User: The target is a bacterial RNA polymerase sigma factor: MRAYVIKQETELRVDNERTVTEPGLSDEAAIRRVLQGERNAYEVIMRRYNQRLFRIARSYIRDEDEIEDVVQETYIKAYEQLHRFEFRSRFSTWLTRILMNEALARARRQQRFSPLAPDGQDDPGAERRQHALAPEKETPMERLMNAELKEILEKAVDDLPEKYRLVYMMREVEGMSVAETSECLAITQTNVKVRVNRAKEMLRGTISGFYQQEEVFEFNLVRCDRIVKGVLERIGAR

The starting design is a 71-residue minibinder: MDVEKIKKMIEKLSKEDLKEGIYKARRAADLLILLYKLSDDKKERKELQDDITKAMTLHKLFLEEYERRNR

Where do they meet?

Expert: Mainly along binder helix 2. Its Leu31, Leu32, Leu34, Leu35 and Leu38 cover a largely hydrophobic target surface including Ile152, Leu153, Leu203, Ile207, Phe210 and Tyr211, while binder Arg27 pairs with target Glu148 and Glu214. All structures and binding outcomes here are computed, and none has been measured.

Residues numbered above 71 are the target's; the rest are the binder's unless stated otherwise.

User: Step 1 is L38F and D51G. Leu38 packs against Leu203 and Arg204, with a backbone hydrogen bond to the latter; Asp51, in helix 3, has no steady contact. State whether the pair is favourable or unfavourable for binding.

Expert: Unfavourable, by prediction, so the start remains the running best. No reliable pose emerges. Phenylalanine may fit leucine's space poorly, or glycine may loosen helix 3.

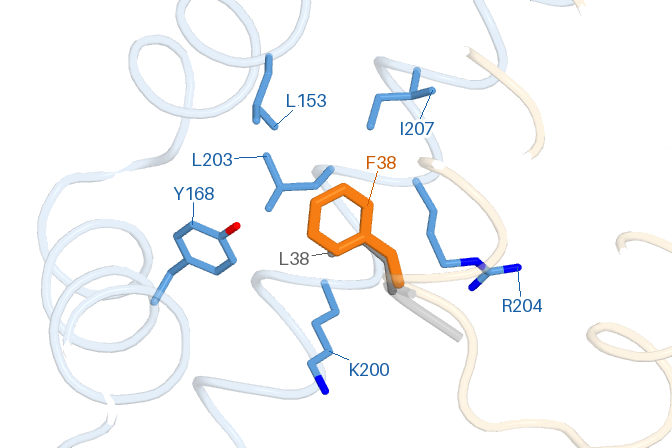
L38F among target residues including Leu203, Arg204 and Ile207, with the old side chain gray, the new orange and the target blue. These views use one predicted model apiece and draw its polar contacts as dashes; the text goes by what most predictions agree on, which may be fewer bonds.

User: Step 2 is R26V and L38Q. Arg26, in helix 2, rests on Met145, and Leu38 on Leu203 and Arg204. Any binding penalty?

Expert: Yes, a large predicted penalty, and the binder cannot be placed confidently. Glutamine probably suits the hydrophobic contact badly, and valine has less reach than arginine and favours helices less.

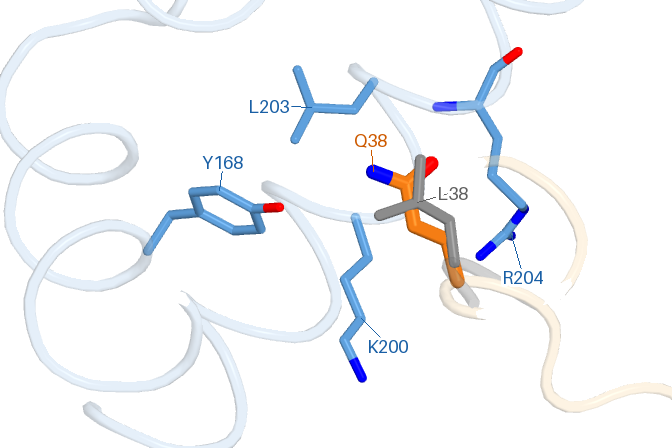
L38Q overlaid on the earlier pose, near target Lys200, Leu203 and Arg204.

User: Step 3 is L13S, L35F and L38D. Loop residue Leu13 touches Leu221; Leu35 touches Arg204, Ile207 and Ser208; Leu38 touches Leu203 and Arg204. Do these reduce binding?

Expert: Yes, they sharply reduce predicted binding, leaving no trustworthy pose. Making two leucines polar or charged and enlarging a third plausibly disrupts hydrophobic packing.

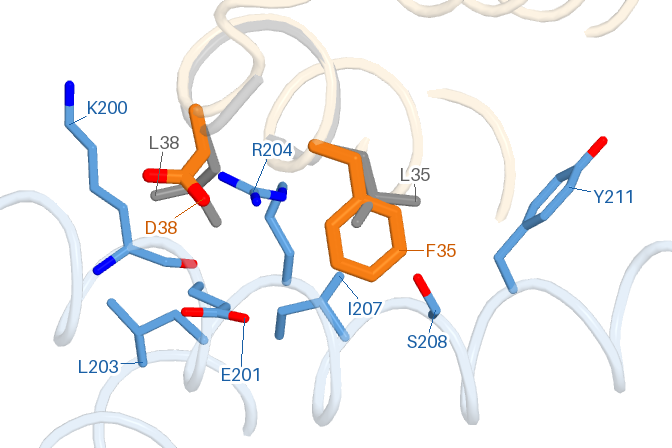
L35F and L38D overlaid on the earlier pose, near target Leu203, Arg204 and Ile207.

User: Step 4 is I22V, L32E and L58A. Ile22, in helix 2, has no steady contact; Leu32 meets Tyr211, and Leu58, in helix 3, meets Glu218. What's this likely to do to binding?

Expert: Likely diminish it, the prediction says. The pose is uncertain, but glutamate seems a poor substitute for leucine against an aromatic ring.

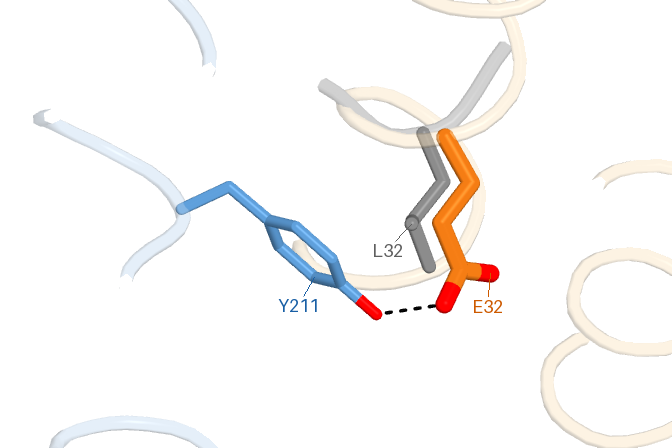
L32E beside target Tyr211.

User: Step 5 is R27P and F62Y. Arg27 forms salt bridges with Glu148 and Glu214; Phe62, in helix 3, grazes Leu221. If the running best acquires both, which direction would binding move?

Expert: Downward is the expectation, with no dependable pose. Proline cannot form those bridges and probably distorts helix 2.

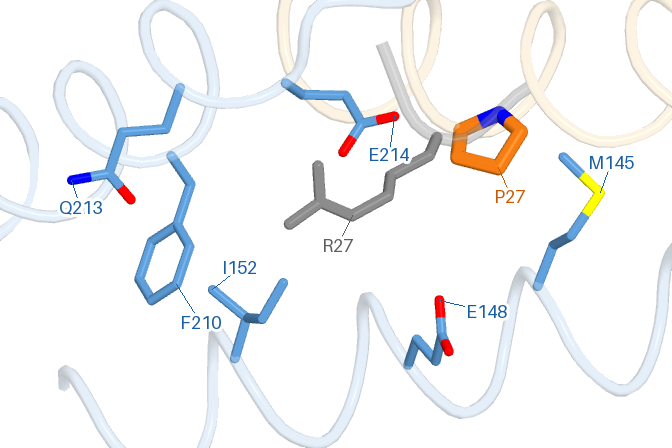
R27P near target Glu148, Ile152 and Glu214.

User: Step 6 is E20D, Y23R, K24L and L32Y, all in helix 2. Glu20 brushes Phe217, Tyr23 hydrogen-bonds to Glu148, Lys24 lies against Glu214 and Phe217, and Leu32 against Tyr211. Is binding impaired?

Expert: Yes, predicted binding is impaired. With four mutations and no reliable pose, the contacts cannot explain why.

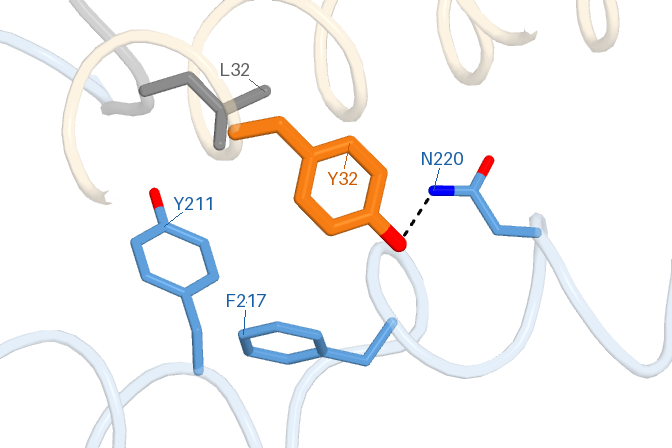
L32Y near target Tyr211, Phe217 and Asn220.

User: Step 7 is Y23K, R26H and D40Y. Tyr23 bonds to Glu148, Arg26 rests on Met145, and loop residue Asp40 skims Asn197 and Lys200. State whether the set is favourable or unfavourable.

Expert: Unfavourable, as computed, and the placement is uncertain. Histidine may lack the reach and charge useful at position 26, though its effect isn't isolated.

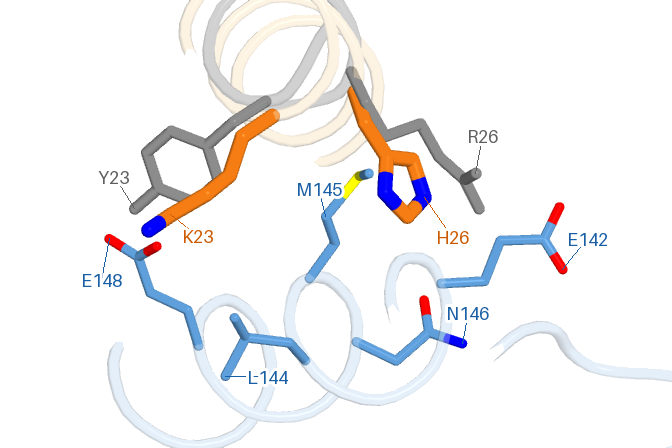
R26H and Y23K overlaid on the earlier pose, near target Leu144, Met145 and Glu148.

User: Step 8 is D30A and H59Y. Asp30, in helix 2, grazes Leu149; His59, in helix 3, has no steady contact. Any binding penalty?

Expert: None; it's a predicted bonus, and both mutations enter the running best. Ala30 nestles against Glu148 and Leu149, and Tyr59 against Met141 and Met145. The pose shifts: Tyr23 loses its hydrogen bond, while Arg26 gains packing with Leu144 and Glu148 and a salt bridge to the latter.

Removing a negative charge beside Glu148 probably eases the approach, and tyrosine offers the methionines a broad ring. Either or both could account for the gain.

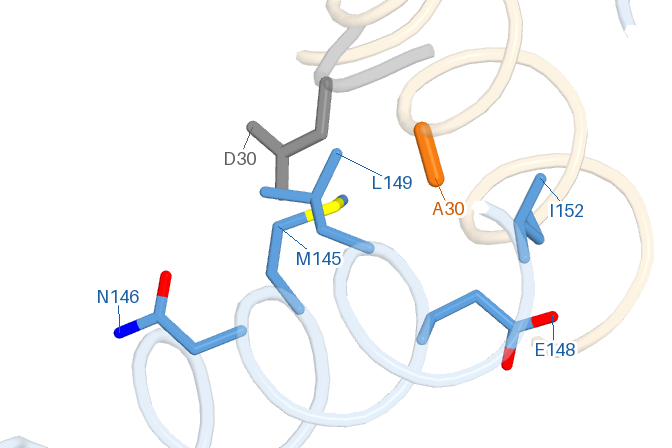
D30A near target Met145, Glu148 and Leu149.

User: Step 9 is E20R, K24L, L31Q and A55E. Glu20 and helix 3's Ala55 lack steady contacts; Lys24 now pairs with Glu214; Leu31 sits against Ile152, Phe210, Tyr211 and Glu214. Do these reduce binding?

Expert: Yes, they reduce modelled binding. In a shifted pose, Gln31 keeps its hydrophobic neighbours and hydrogen-bonds to Glu214, Leu24 meets Glu218, Glu55 grazes Tyr211, and Arg20 stays free. Arg26 and Met56 lose some packing. The new bond may not repay the cost of putting an amide in a greasy patch.

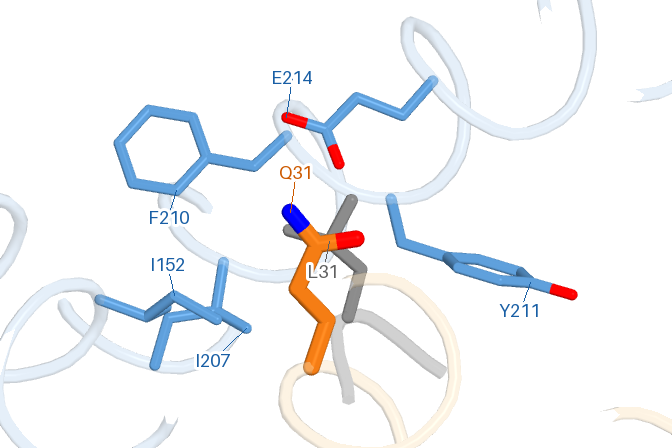
L31Q among target Ile152, Phe210, Tyr211 and Glu214.

User: Step 10 is L13Y, A30E and L38M. Leu13 currently has no steady contact; Ala30 touches Glu148 and Leu149; Leu38 touches Lys200, Leu203 and Arg204. What's this likely to do to binding?

Expert: Likely diminish it greatly, by prediction, with no credible pose. Glutamate returns negative charge to Glu148's neighbourhood and adds bulk, a plausible cause, though the other mutations may contribute.

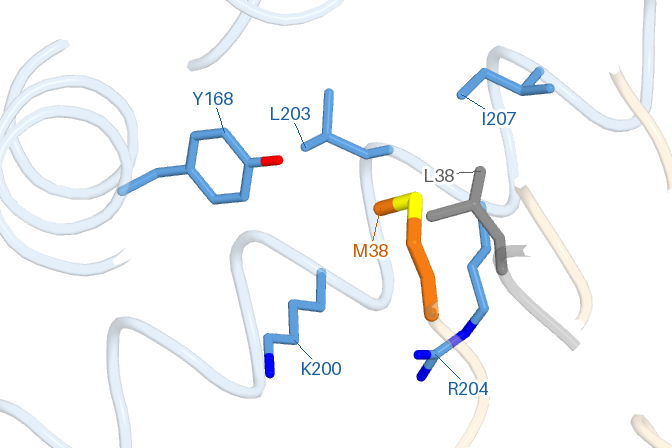
L38M near target Lys200, Leu203 and Arg204.

User: Step 11 is A28K, L34I and K37E, all in helix 2. Ala28 brushes Tyr211; Leu34 contacts Leu149, Ile152, Leu153 and Ile207; Lys37 has no steady partner. If the running best acquires these, which way would binding move?

Expert: Upward, the prediction suggests, and all three are carried forward. Lys28 lies along Tyr211 and forms a salt bridge with Glu218. Ile34 keeps leucine's partners, and Glu37 touches target Met1 and hydrogen-bonds to its backbone. As the pose shifts, Met9 gains Leu221 and Asp225, while Leu35 and Leu38 shed some contacts.

Lysine seems well suited, offering a hydrocarbon stem to the ring and a charged tip to the acid, but the credit belongs to the set.

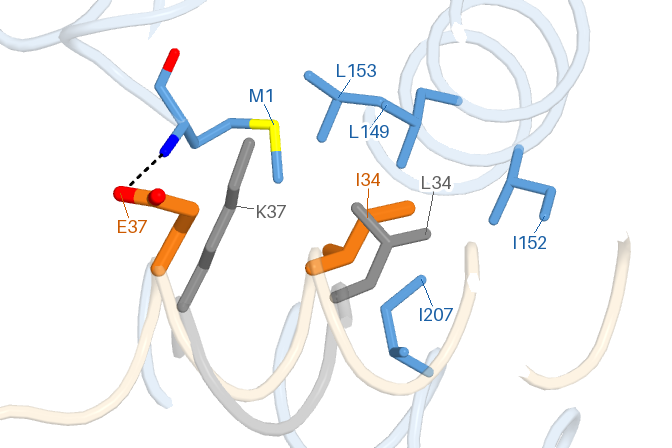
L34I and K37E with target Met1, Leu149, Ile152, Leu153 and Ile207.

User: Step 12 is L13M, R26N, E37R and L58H. Leu13 now touches Phe219 and Leu221; Arg26 meets Leu144 and Met145 and pairs with Glu148; Glu37 bonds to target Met1; Leu58 skims Leu221. Is binding impaired?

Expert: Yes, severely, as modelled. Met13 keeps only Leu221, Asn26 touches Met145 and Glu148 without a salt bridge, Arg37 just grazes Leu149, and His58 has no steady contact. Lys24 also loses its bridge to Glu214. Lost charge pairing probably explains part of the drop.

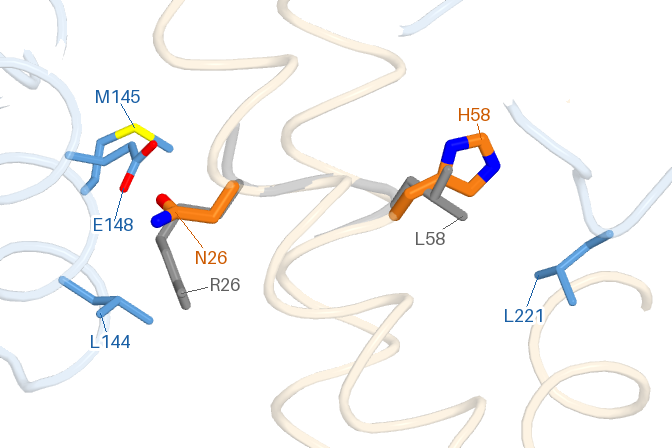
R26N and L58H with target Leu144, Met145, Glu148 and Leu221.

User: Step 13 is R27Y, K28V, L35F and Y59I. Arg27 pairs with Glu148 and Glu214; Lys28 meets Tyr211 and Glu218; Leu35 touches Ile207; Tyr59 covers Met141 and Met145. State whether these are favourable or unfavourable.

Expert: Strongly unfavourable, by prediction, and the pose is unresolved. Removing two positive charges that face glutamates is a likely cause, perhaps compounded by altered packing at 35 and 59.

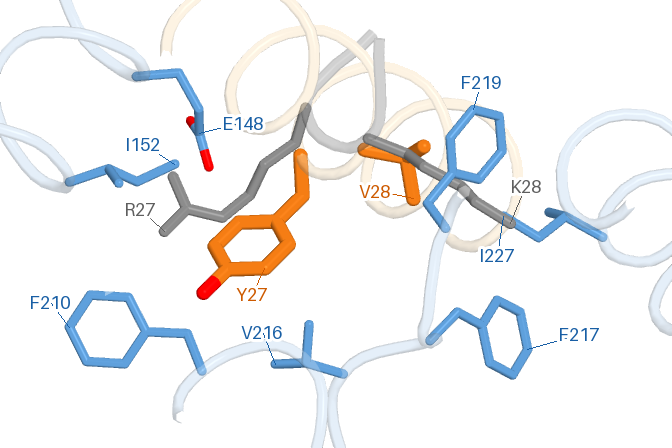
R27Y and K28V near target Glu148, Ile152 and Phe210.

User: Step 14 is A29K, L32Y and E37P, all in helix 2. Ala29 brushes Met145, Leu32 rests on Tyr211, and Glu37 bonds to target Met1. Any binding penalty?

Expert: Yes, a heavy computed penalty, without a reliable pose. Proline may disturb the end of the main binding helix, and the larger residues at 29 and 32 may crowd the interface.

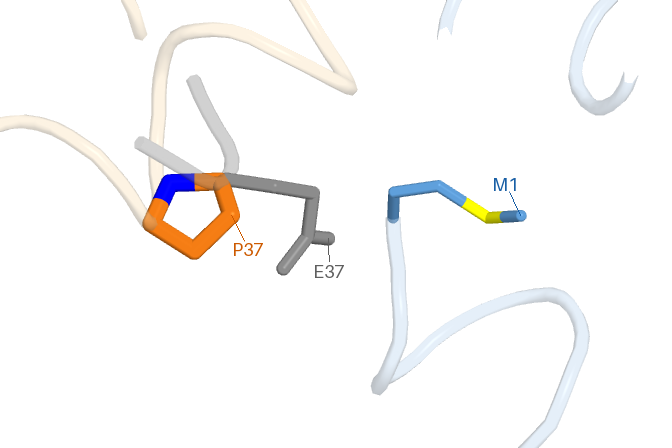
E37P beside target Met1.

User: Step 15 is L32M and I33S. Leu32 contacts Tyr211, and its helix neighbour Ile33 contacts Leu149. Does the pair reduce binding?

Expert: Yes, it greatly reduces predicted binding. Met32 still meets Tyr211, but Ser33 only skims Met145 and Leu149. New contacts from Ala29 to Met145 and from Glu37 to target Ala3 apparently don't compensate. Losing isoleucine's hydrophobic bulk is the likelier cause, although methionine could also fit less well.

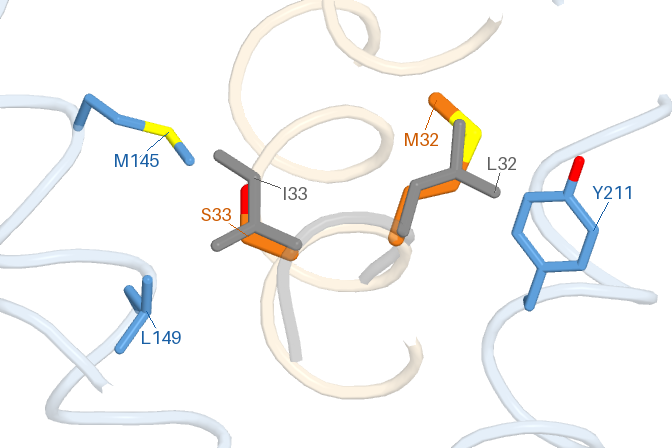
I33S and L32M with target Met145, Leu149 and Tyr211.

User: Step 16 is L13M, L32F and L35A. Leu13 touches Phe219 and Leu221, Leu32 touches Tyr211, and Leu35 touches Ile207. What's this likely to do to binding?

Expert: Likely diminish it substantially, as computed. Met13 retains Leu221 and Phe32 retains Tyr211, but Ala35 scarcely reaches Ile207 and Tyr211. Glu214 also loses its bridge from Lys24 and packing from Arg27. Alanine may leave a gap that leucine fills.

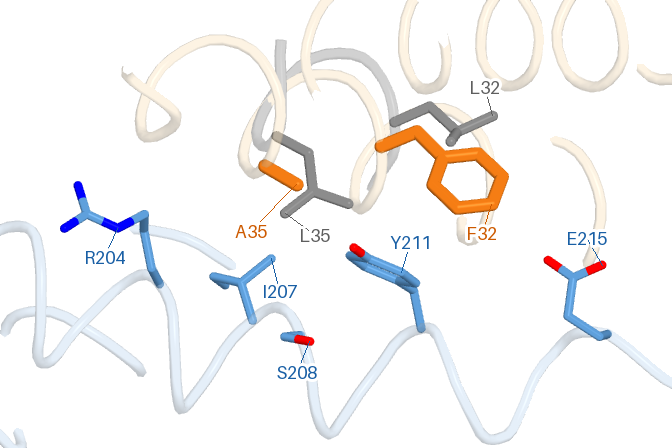
L35A and L32F near target Arg204, Ile207 and Tyr211.

User: Step 17 is D17N, Y23K, S39V and F62Y. Asp17, in helix 2, touches Phe219; Tyr23 grazes Glu148; loop residue Ser39 has no steady contact; Phe62 brushes Leu221. If the running best acquires these, which direction would binding move?

Expert: Upward, according to the prediction, and all four are kept. Asn17 packs against Leu221, Cys224 and Asp225, hydrogen-bonding to Asp225 and the Leu221 backbone. Val39 meets Arg204, while Lys23 and Tyr62 have no steady partners. Ser14 gains hydrogen bonds to Asp225 and Leu13 reaches Val222, though Met9's contacts and Lys24's bridge disappear.

A neutral amide can donate hydrogen bonds where aspartate would repel Asp225, which plausibly helps, but no mutation is tested alone.

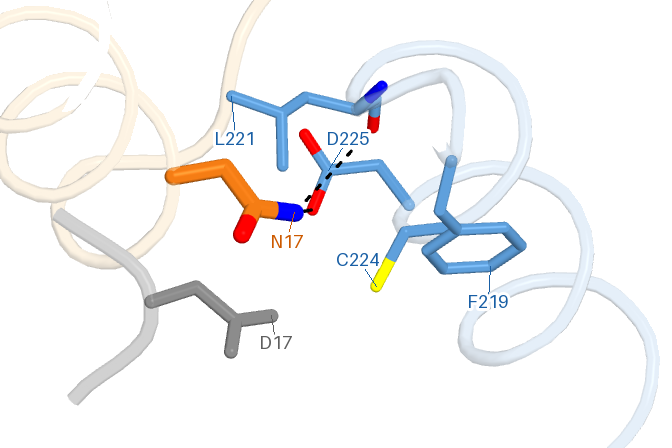
D17N with target Phe219, Leu221, Cys224 and Asp225.

User: Which design is best overall?

Expert: The step 17 design, predicted to bind far better than the start, with a confidently modelled interface. It carries D17N, Y23K, A28K, D30A, L34I, K37E, S39V, H59Y and F62Y.

Its sequence is: MDVEKIKKMIEKLSKENLKEGIKKARRKAALLIILYELVDDKKERKELQDDITKAMTLYKLYLEEYERRNR

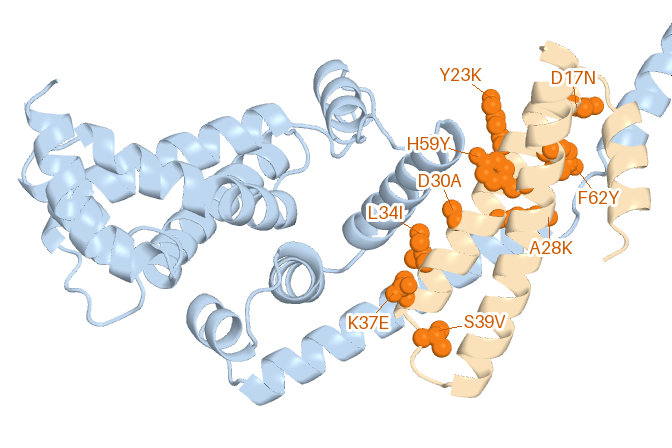
The final complex, with the target pale blue, the binder pale orange and side chains that differ from the start as orange spheres.

User: What does this target want from a binder?

Expert: The predictions favour an aliphatic face on helix 2: Leu31, Leu32, Ile33, Ile34, Leu35 and Leu38 against target Leu149, Ile152, Leu153, Leu203, Ile207, Phe210 and Tyr211. Beside it, they favour a small, uncharged residue at 30 and positive side chains at 26, 27 and 28 to meet Glu148, Glu214, Glu215 and Glu218. At the edges, they favour an aromatic at 59 over Met141 and Met145, hydrogen-bond donors at 14 and 17 for Asp225, and nonpolar packing at 13 and 39.

They disfavour polar residues on the hydrophobic face, aromatics at 32, 35 or 38, alanine at 35, an acid at 30, lost positive charge at 26 to 28, and proline in helix 2. Because every step combines mutations, each of these preferences remains an inference.